# Design review: a nanobody against archaeal NusA

This site on the probable transcription termination protein NusA, from Archaea, poses a mixed chemical problem. A helical face sets methionine, leucine and isoleucine among charged and polar groups, with a strand alongside. A binder has to cover the greasy side chains without cutting polar groups off from water or a partner.

Target sequence: MKIKYDISLMKFMSLFENLTHASLKDCFIDEKTNTLVFVVQPGQIGKALGKKAANVKKLENKLQRKIRIIEYHPDKLEFIRNMIMPLRAEDISADEEGIVTITGSDTKTKGLIIGRNAQNLRNLEANVRRYFDVKEIKVV

Starting nanobody: QLQLVESGGGLVQAGGSMRLSCAASGSISVDAMGWHRQAPGKQRELVAAIAGGSTLYDDSVKGRFTISRDNTKNTVYLQMNSLKVEDTAVYYCARFRLPPDFKIYWGQGTQVTVSS

A model of the two together, with the target as the first chain:
């Protein structure tokens, strides 16, 4: 993954650290959703979100854009579980070929994970590939 | 570890000018650098940043403050003109580490006090 050096990143990092005091792993713009994503180091999600997730709203107000805060996990499947939050899977597993299967709890949840024309699912694959090898993600 | 030492702060009358300096113990030529400030009882906030040929300023200081650097001296500057009482704060130099670390390193700070 190419990481472009951008002066606006300084603003994002500064505001995030000054508001939350949480340690970052990564910061990027999800261009499909036009969302600024902060990926925090393991154990940092509570500090990052703040009481009742107040820090998300503060960041959105200051930056005038959608914000998402996600906790990194060194286990690929646990990271995917974090990536789909607040949606909840019954199960997430992977085979030896790198195909990940998410088992949805109901039809509505499966639909939200997949999205229209599978666009959310393809976006999830792209974002997960920032950190892990994944051949395909399926929802059942 | 790169050390950052700020200097140049002090007391100045409103409408006056002041230049802050941040001396680094090593090369800053490829680093992203910035100035932050923290007024009493407030959150620390980014004032200005410089990376490569690009600069960024907080709206409250645009047109009045200028960030610059001299890579041969490993020094970052903040020129502050038309100072207001509201600019009173401790000013911190910062170095931004890029991926994979995504970390901000801070100097010790220098006090700027603007009197009316």
């Amino acid at each position: 993954m190419k990481i472009k050096y951008d002066i606006s990143l300084m603003k994002f990092m500064s505001l995030f650290e000054n508001l939350t005091h949480a340690s970052l792993k990564d910061c990027f713009i999800d261009e499909k959703t036009n969302t600024l994503v902060f990926v925090v180091q393991p154990g940092q999600i509570g500090k990052a979100l703040g009481k009742k997730a107040a820090n998300v709203k503060k960041l959105e107000n200051k930056l005038q854009r959608k914000i998402r805060i996600i906790e990194y996990h060194p286990d690929k499947l646990e990271f995917i579980r974090n990536m789909i939050m607040p949606l909840r899977a019954e199960d997430i597993s992977a085979d030896e070929e790198g195909i990940v299967t998410i088992t949805g709890s109901d039809t509505k949840t499966k639909g939200l994970i997949i999205g229209r024309n599978a666009q959310n699912l393809r976006n999830l694959e792209a974002n997960v590939r920032r950190y892990f090898d994944v051949k395909e993600i399926k929802v059942v | 570890q790169l050390q950052l030492v700020e200097s140049g702060g002090g007391l100045v009358q409103a409408g006056g000018s002041m230049r802050l300096s941040c001396a680094a113990s090593g090369s800053i030529s490829v680093d992203a650098m910035g100035w932050h400030r923290q007024a009493p009882g407030k959150q620390r906030e980014l004032v200005a940043a410089i990376a490569g040929g690009s600069t960024l300023y907080d709206d409250s200081v645009k047109g009045r403050f200028t960030i610059s650097r001299d890579n041969t001296k490993n020094t970052v500057y903040l020129q502050m003109n038309s100072l207001k009482v509201e600019d009173t704060a401790v000013y911190y130099c910062a170095r931004f580490r890029l991926p994979p670390d995504f970390k901000i390193y801070w100097g010790q700070g220098t006090q700027v006090t603007v009197s009316s």

All structures and outcomes here are computed predictions, not measurements. Numbering runs sequentially along each chain, not by an antibody scheme, and residues belong to the binder unless assigned to the target. Each mutant is compared with the working design, the best so far.

## The CDR loops along the helix and strand

If V30N is introduced in CDR1, the predicted verdict for binding is essentially no change, and the starting sequence stays. Neither valine nor asparagine holds a steady contact here, which probably explains the tolerance.

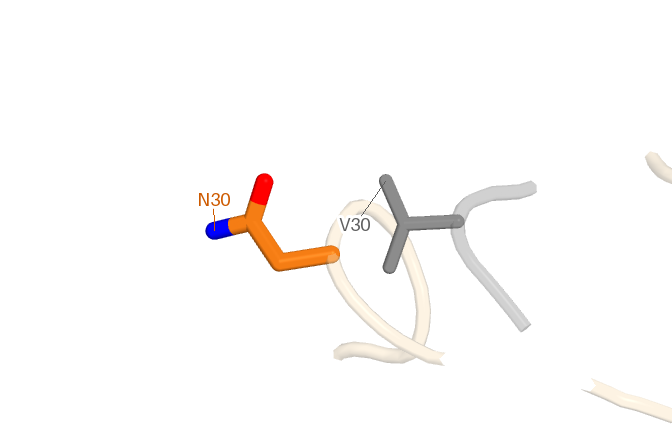
V30N, with the old side chain gray and the new one orange; target residues, blue in other close-ups, are too distant to draw. In every panel, a dashed line is a polar contact in that particular model; the description keeps to bonds found in a majority of the models.

From what the model says, A49V + L98D likely diminishes binding greatly, and the pair is dropped. A49 in CDR2 lies against target M10, and L98 in CDR3 against target Y5, but the mutant cannot be placed reliably. A carboxylate in hydrophobic surroundings is a plausible cause, though the two replacements are not separated.

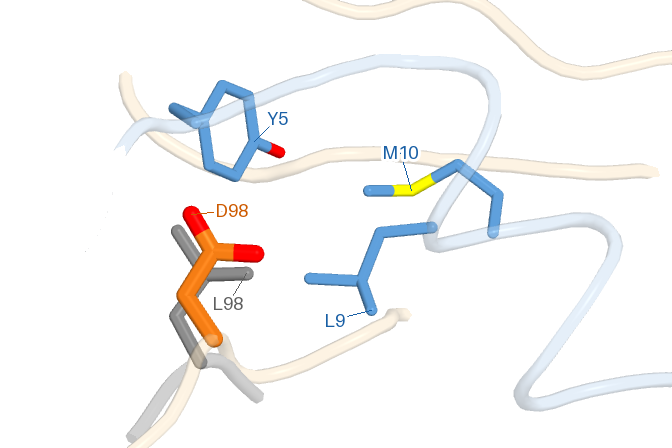
L98D laid onto the earlier pose, beside target Y5, L9 and M10.

For V30N + F102S, predicted binding stays about level, so neither is kept. F102 in CDR3 spreads over target L9, M13 and the stretch from L24 to C27. Serine still touches target M13 and hydrogen-bonds to the backbone of target K25, including through its own backbone. These bonds may offset the lost aromatic surface.

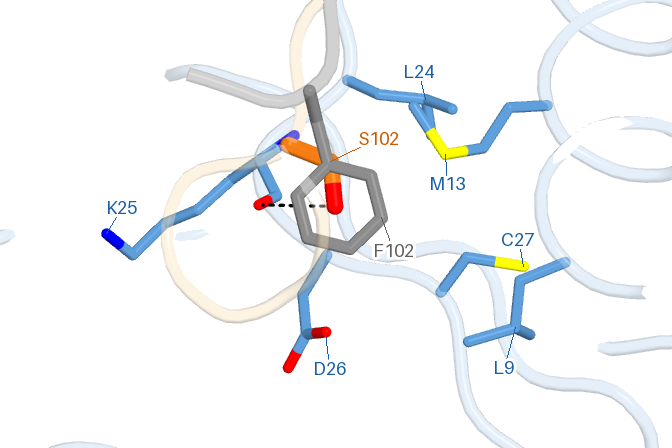
F102S with target L9, M13 and L24 through C27.

## CDR2 and the start of the target helix

With A49D, the expected verdict is severe impairment, and alanine stays. A methyl group resting on target M10 gives way to a charged side chain, and no dependable binding arrangement emerges. Stripping water from a carboxylate beside methionine is probably too costly.

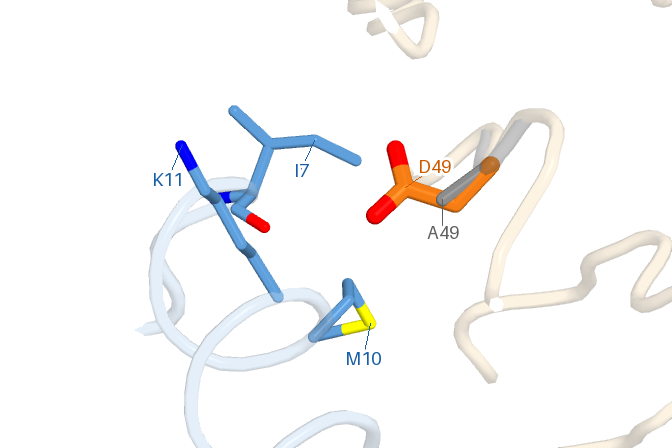
A49D laid onto the earlier pose, near target I7, M10 and K11.

The model suggests that S54Y has little effect on binding, and it is not adopted. Serine touches target I7, whereas tyrosine reaches target I3 and K4. Elsewhere, gains such as a salt bridge from D101 to target K25 come with losses, including framework packing on target S14.

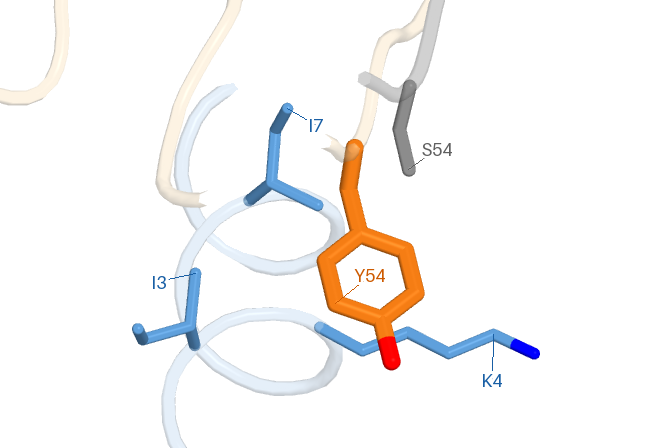
S54Y with target I3, K4 and I7.

S54Q gives predicted binding no clear direction, so serine remains. Glutamine simply preserves the contact with target I7. With small, long and aromatic side chains faring alike, this position appears permissive.

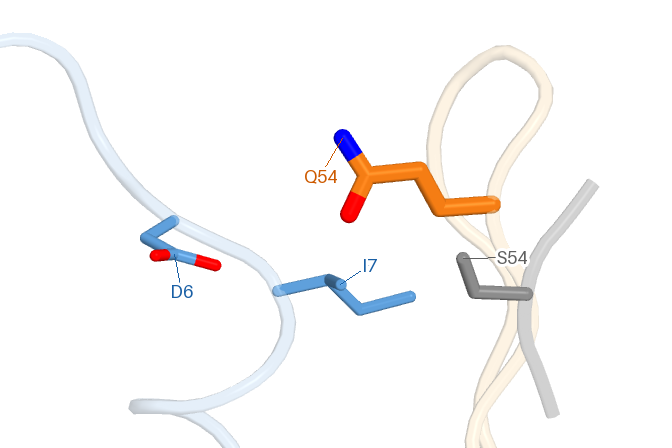
S54Q beside target D6 and I7.

## CDR3 and its neighbours on the helical face

If I104R is introduced in CDR3, the computed verdict is impairment, and it is set aside. Isoleucine lies against target M13 and E17. Arginine forms a salt bridge with that glutamate but leaves the methionine, as does F96. The ion pair apparently fails to repay the lost hydrophobic packing.

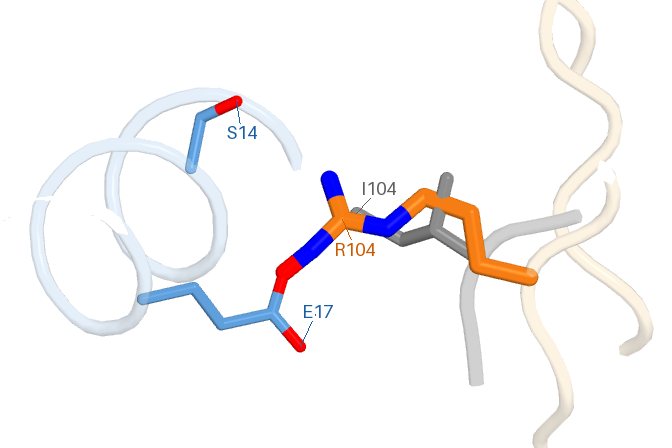
I104R near target S14 and E17, with the old binder laid onto the new pose.

By the model's account, L98I likely enhances binding, and this mutant becomes the working design. Leucine meets only target Y5, while isoleucine also reaches target L9, M10 and M13, although F102 lets go of target L9. Branching nearer the backbone seems to suit this hydrophobic patch in the present loop.

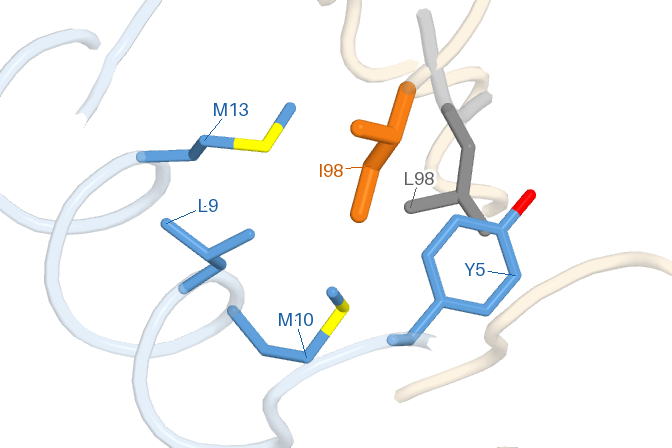
L98I among target Y5, L9, M10 and M13.

For T55Y in CDR2, the predicted direction of binding is downward, so threonine stays. Both side chains only graze target I7, and the mutant gains a hydrogen bond from W106 to target E17. The contacts do not explain the decline.

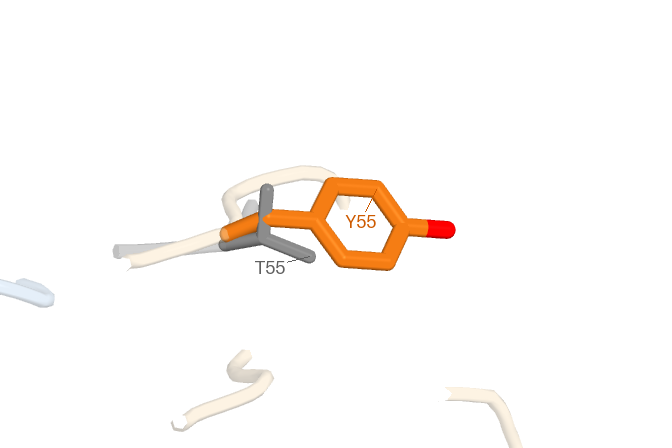
T55Y, with no target residue near enough to draw.

With D101S + F102L, the expected verdict is no appreciable change, and the working design stands. Position 101 remains peripheral, with serine brushing target L24, K25 and Q41. Leucine covers the same target residues as phenylalanine, M13 and L24 through C27, suggesting that this packing needs no aromatic ring.

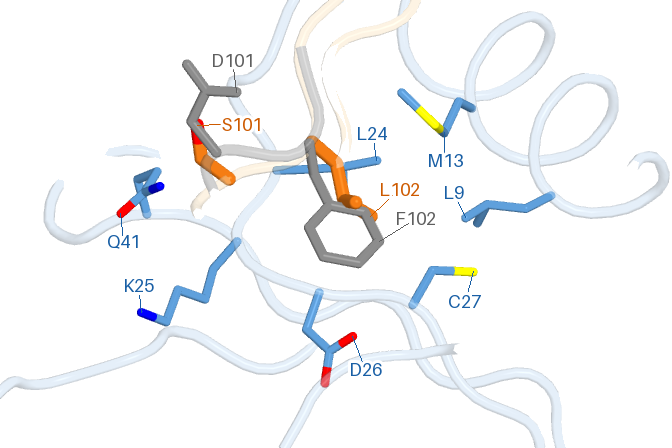
D101S + F102L with target L9, M13, L24 through C27, and Q41.

According to the model, A49V + F102V likely weakens binding, and neither is carried forward. V49 keeps target M10 and adds target I7. V102 gains a backbone hydrogen bond with target K25 but gives up target L24 and C27, while I98 loses target L9 and M13. Thinner CDR3 packing may be responsible, but either replacement could cause it.

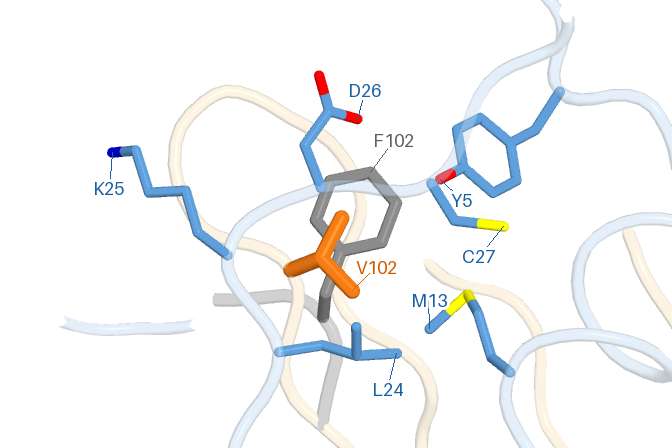
F102V with target Y5, M13 and L24 through C27.

A32V + P99L sends predicted binding sharply downward and is discarded. In the working design, A32 in CDR1 touches target M10, and P99 in CDR3 touches target I3 and Y5. The mutant has no trustworthy placement. Crowding at position 32 or loss of proline's backbone restraint could each account for this.

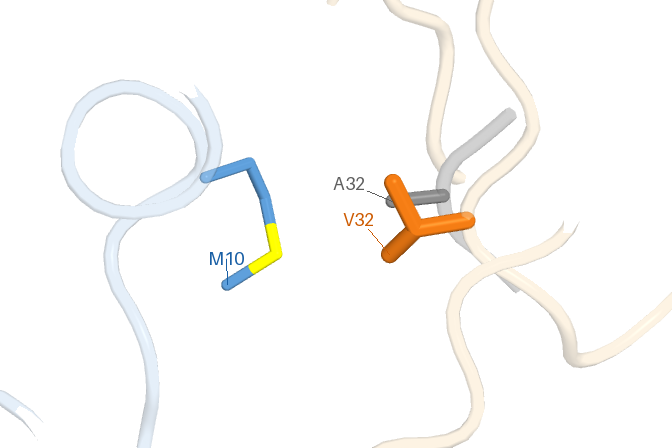
A32V beside target M10.

If F96V + K103Q is introduced in CDR3, the predicted verdict is heavy impairment, and the pair is rejected. Valine still meets target M10 and M13, and position 103 only skims target M13 either way. However, A32 loses target M10 and I98 loses target M13, despite gains elsewhere. The ring of F96 may fill space that valine cannot, though the lost lysine charge could also matter.

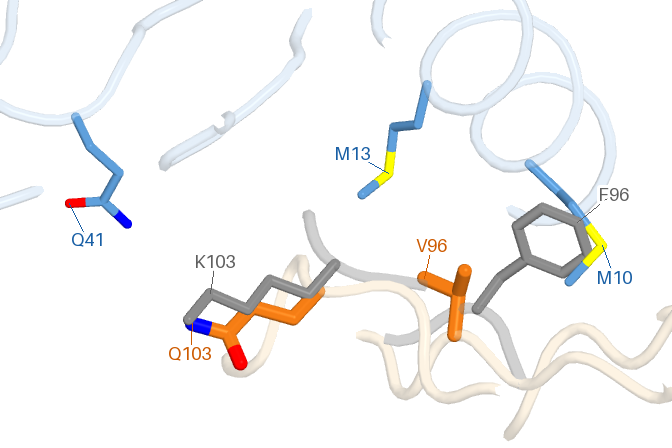
F96V + K103Q with target M10, M13 and Q41, the old binder laid onto the new pose.

## The CDR2 flank and the CDR3 tip

From what the model says, L56Y + F102A likely strengthens binding, and both enter the working design. In CDR2, tyrosine keeps leucine's contact with target I7 and adds target K11, whose long aliphatic stem suits a ring. Alanine sheds phenylalanine's packing on target L24 through C27, retains target M13 and forms a backbone hydrogen bond with target K25.

Elsewhere, H36 gains a hydrogen bond to target N18, P99 reaches target L9 and P100 reaches target Y131, while I98 leaves target L9 and M13. A small residue at 102 may let the loop settle differently, but neither replacement can take the credit alone.

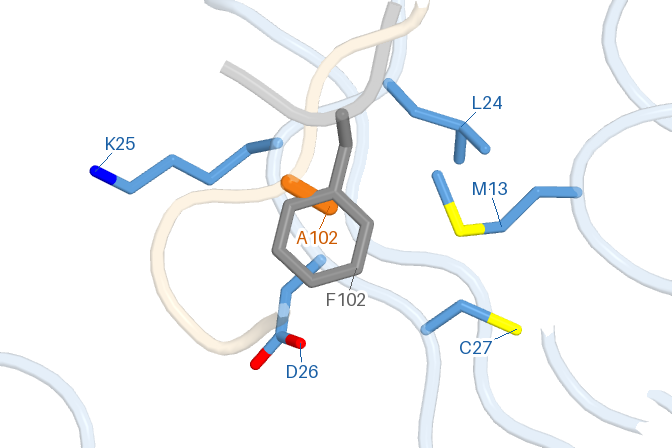
F102A with target M13 and L24 through C27.

For the reversion I98L, the predicted direction is upward, and it is kept. Isoleucine now touches target I3 and Y5, whereas leucine rests against target D6. P99 gains target C27 and A51 gains target I7, while other contacts lapse, including that of A49 with target M10. Isoleucine had already lost its reach to target L9 and M13, so the preferred isomer appears to depend on the surrounding sequence.

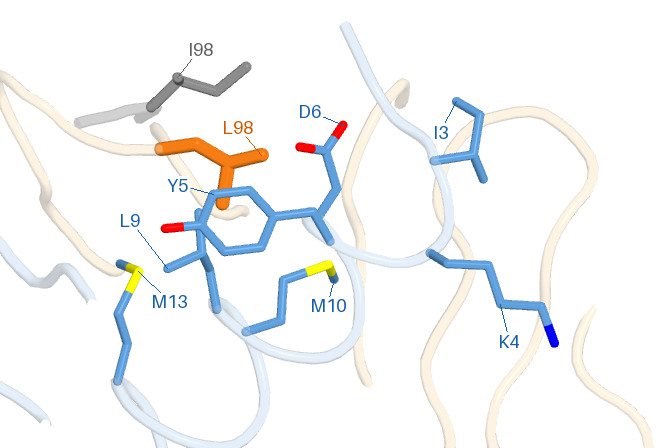
I98L with target I3 through D6, L9, M10 and M13.

With P99V, the computed verdict for binding is impairment, so proline stays. Proline lies against target L9 and C27, while valine touches target I3 instead. Framework residues H36 and R44 also lose hydrogen bonds to target N18. Proline probably holds a loop shape that helps seat the wider interface.

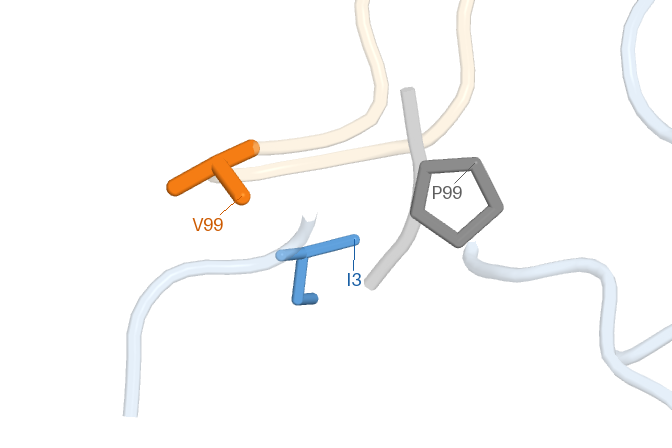
P99V near target I3, with the old binder laid onto the new pose.

## The whole interface

The best design carries L56Y + F102A, with position 98 back at leucine. Its modelled interface is confident, and it is predicted to bind far better than the start.

Final sequence: QLQLVESGGGLVQAGGSMRLSCAASGSISVDAMGWHRQAPGKQRELVAAIAGGSTYYDDSVKGRFTISRDNTKNTVYLQMNSLKVEDTAVYYCARFRLPPDAKIYWGQGTQVTVSS

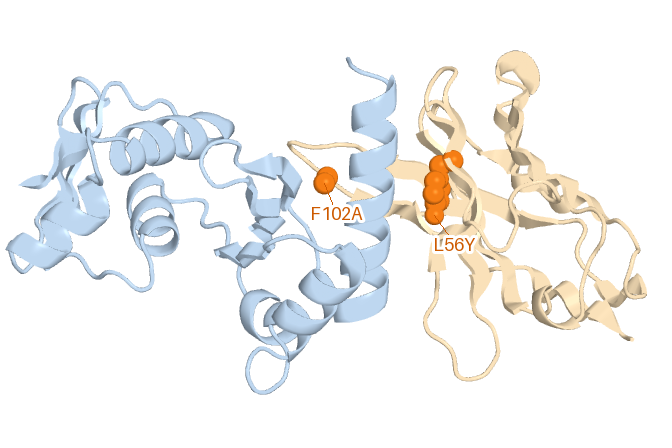
The final complex, with the target pale blue, the binder pale orange and the side chains that differ from the start as orange spheres.

The predictions favor hydrophobic cover over target M10 and M13, supplied by a small A32, a bulky F96 and an aliphatic I104. Polar framework contacts border this patch: H36 hydrogen-bonds to target S14 and N18, R44 to target N18, and W106 to target E17.

On the flanks, they favor an aromatic Y56 against target I7 and K11, combined with a small A102 whose backbone pairs with target K25. D101 forms a salt bridge to the same lysine. Position 99 prefers proline, and position 98 suits a branched hydrophobic residue, leucine in this setting. Positions 30 and 54 tolerate the replacements tried.

The predictions argue against aspartate at 49, arginine at 104, tyrosine at 55 and valine at 99. Aspartate at 98, extra bulk at 32 and a smaller side chain at 96 are also suspect, although each appears only alongside another replacement.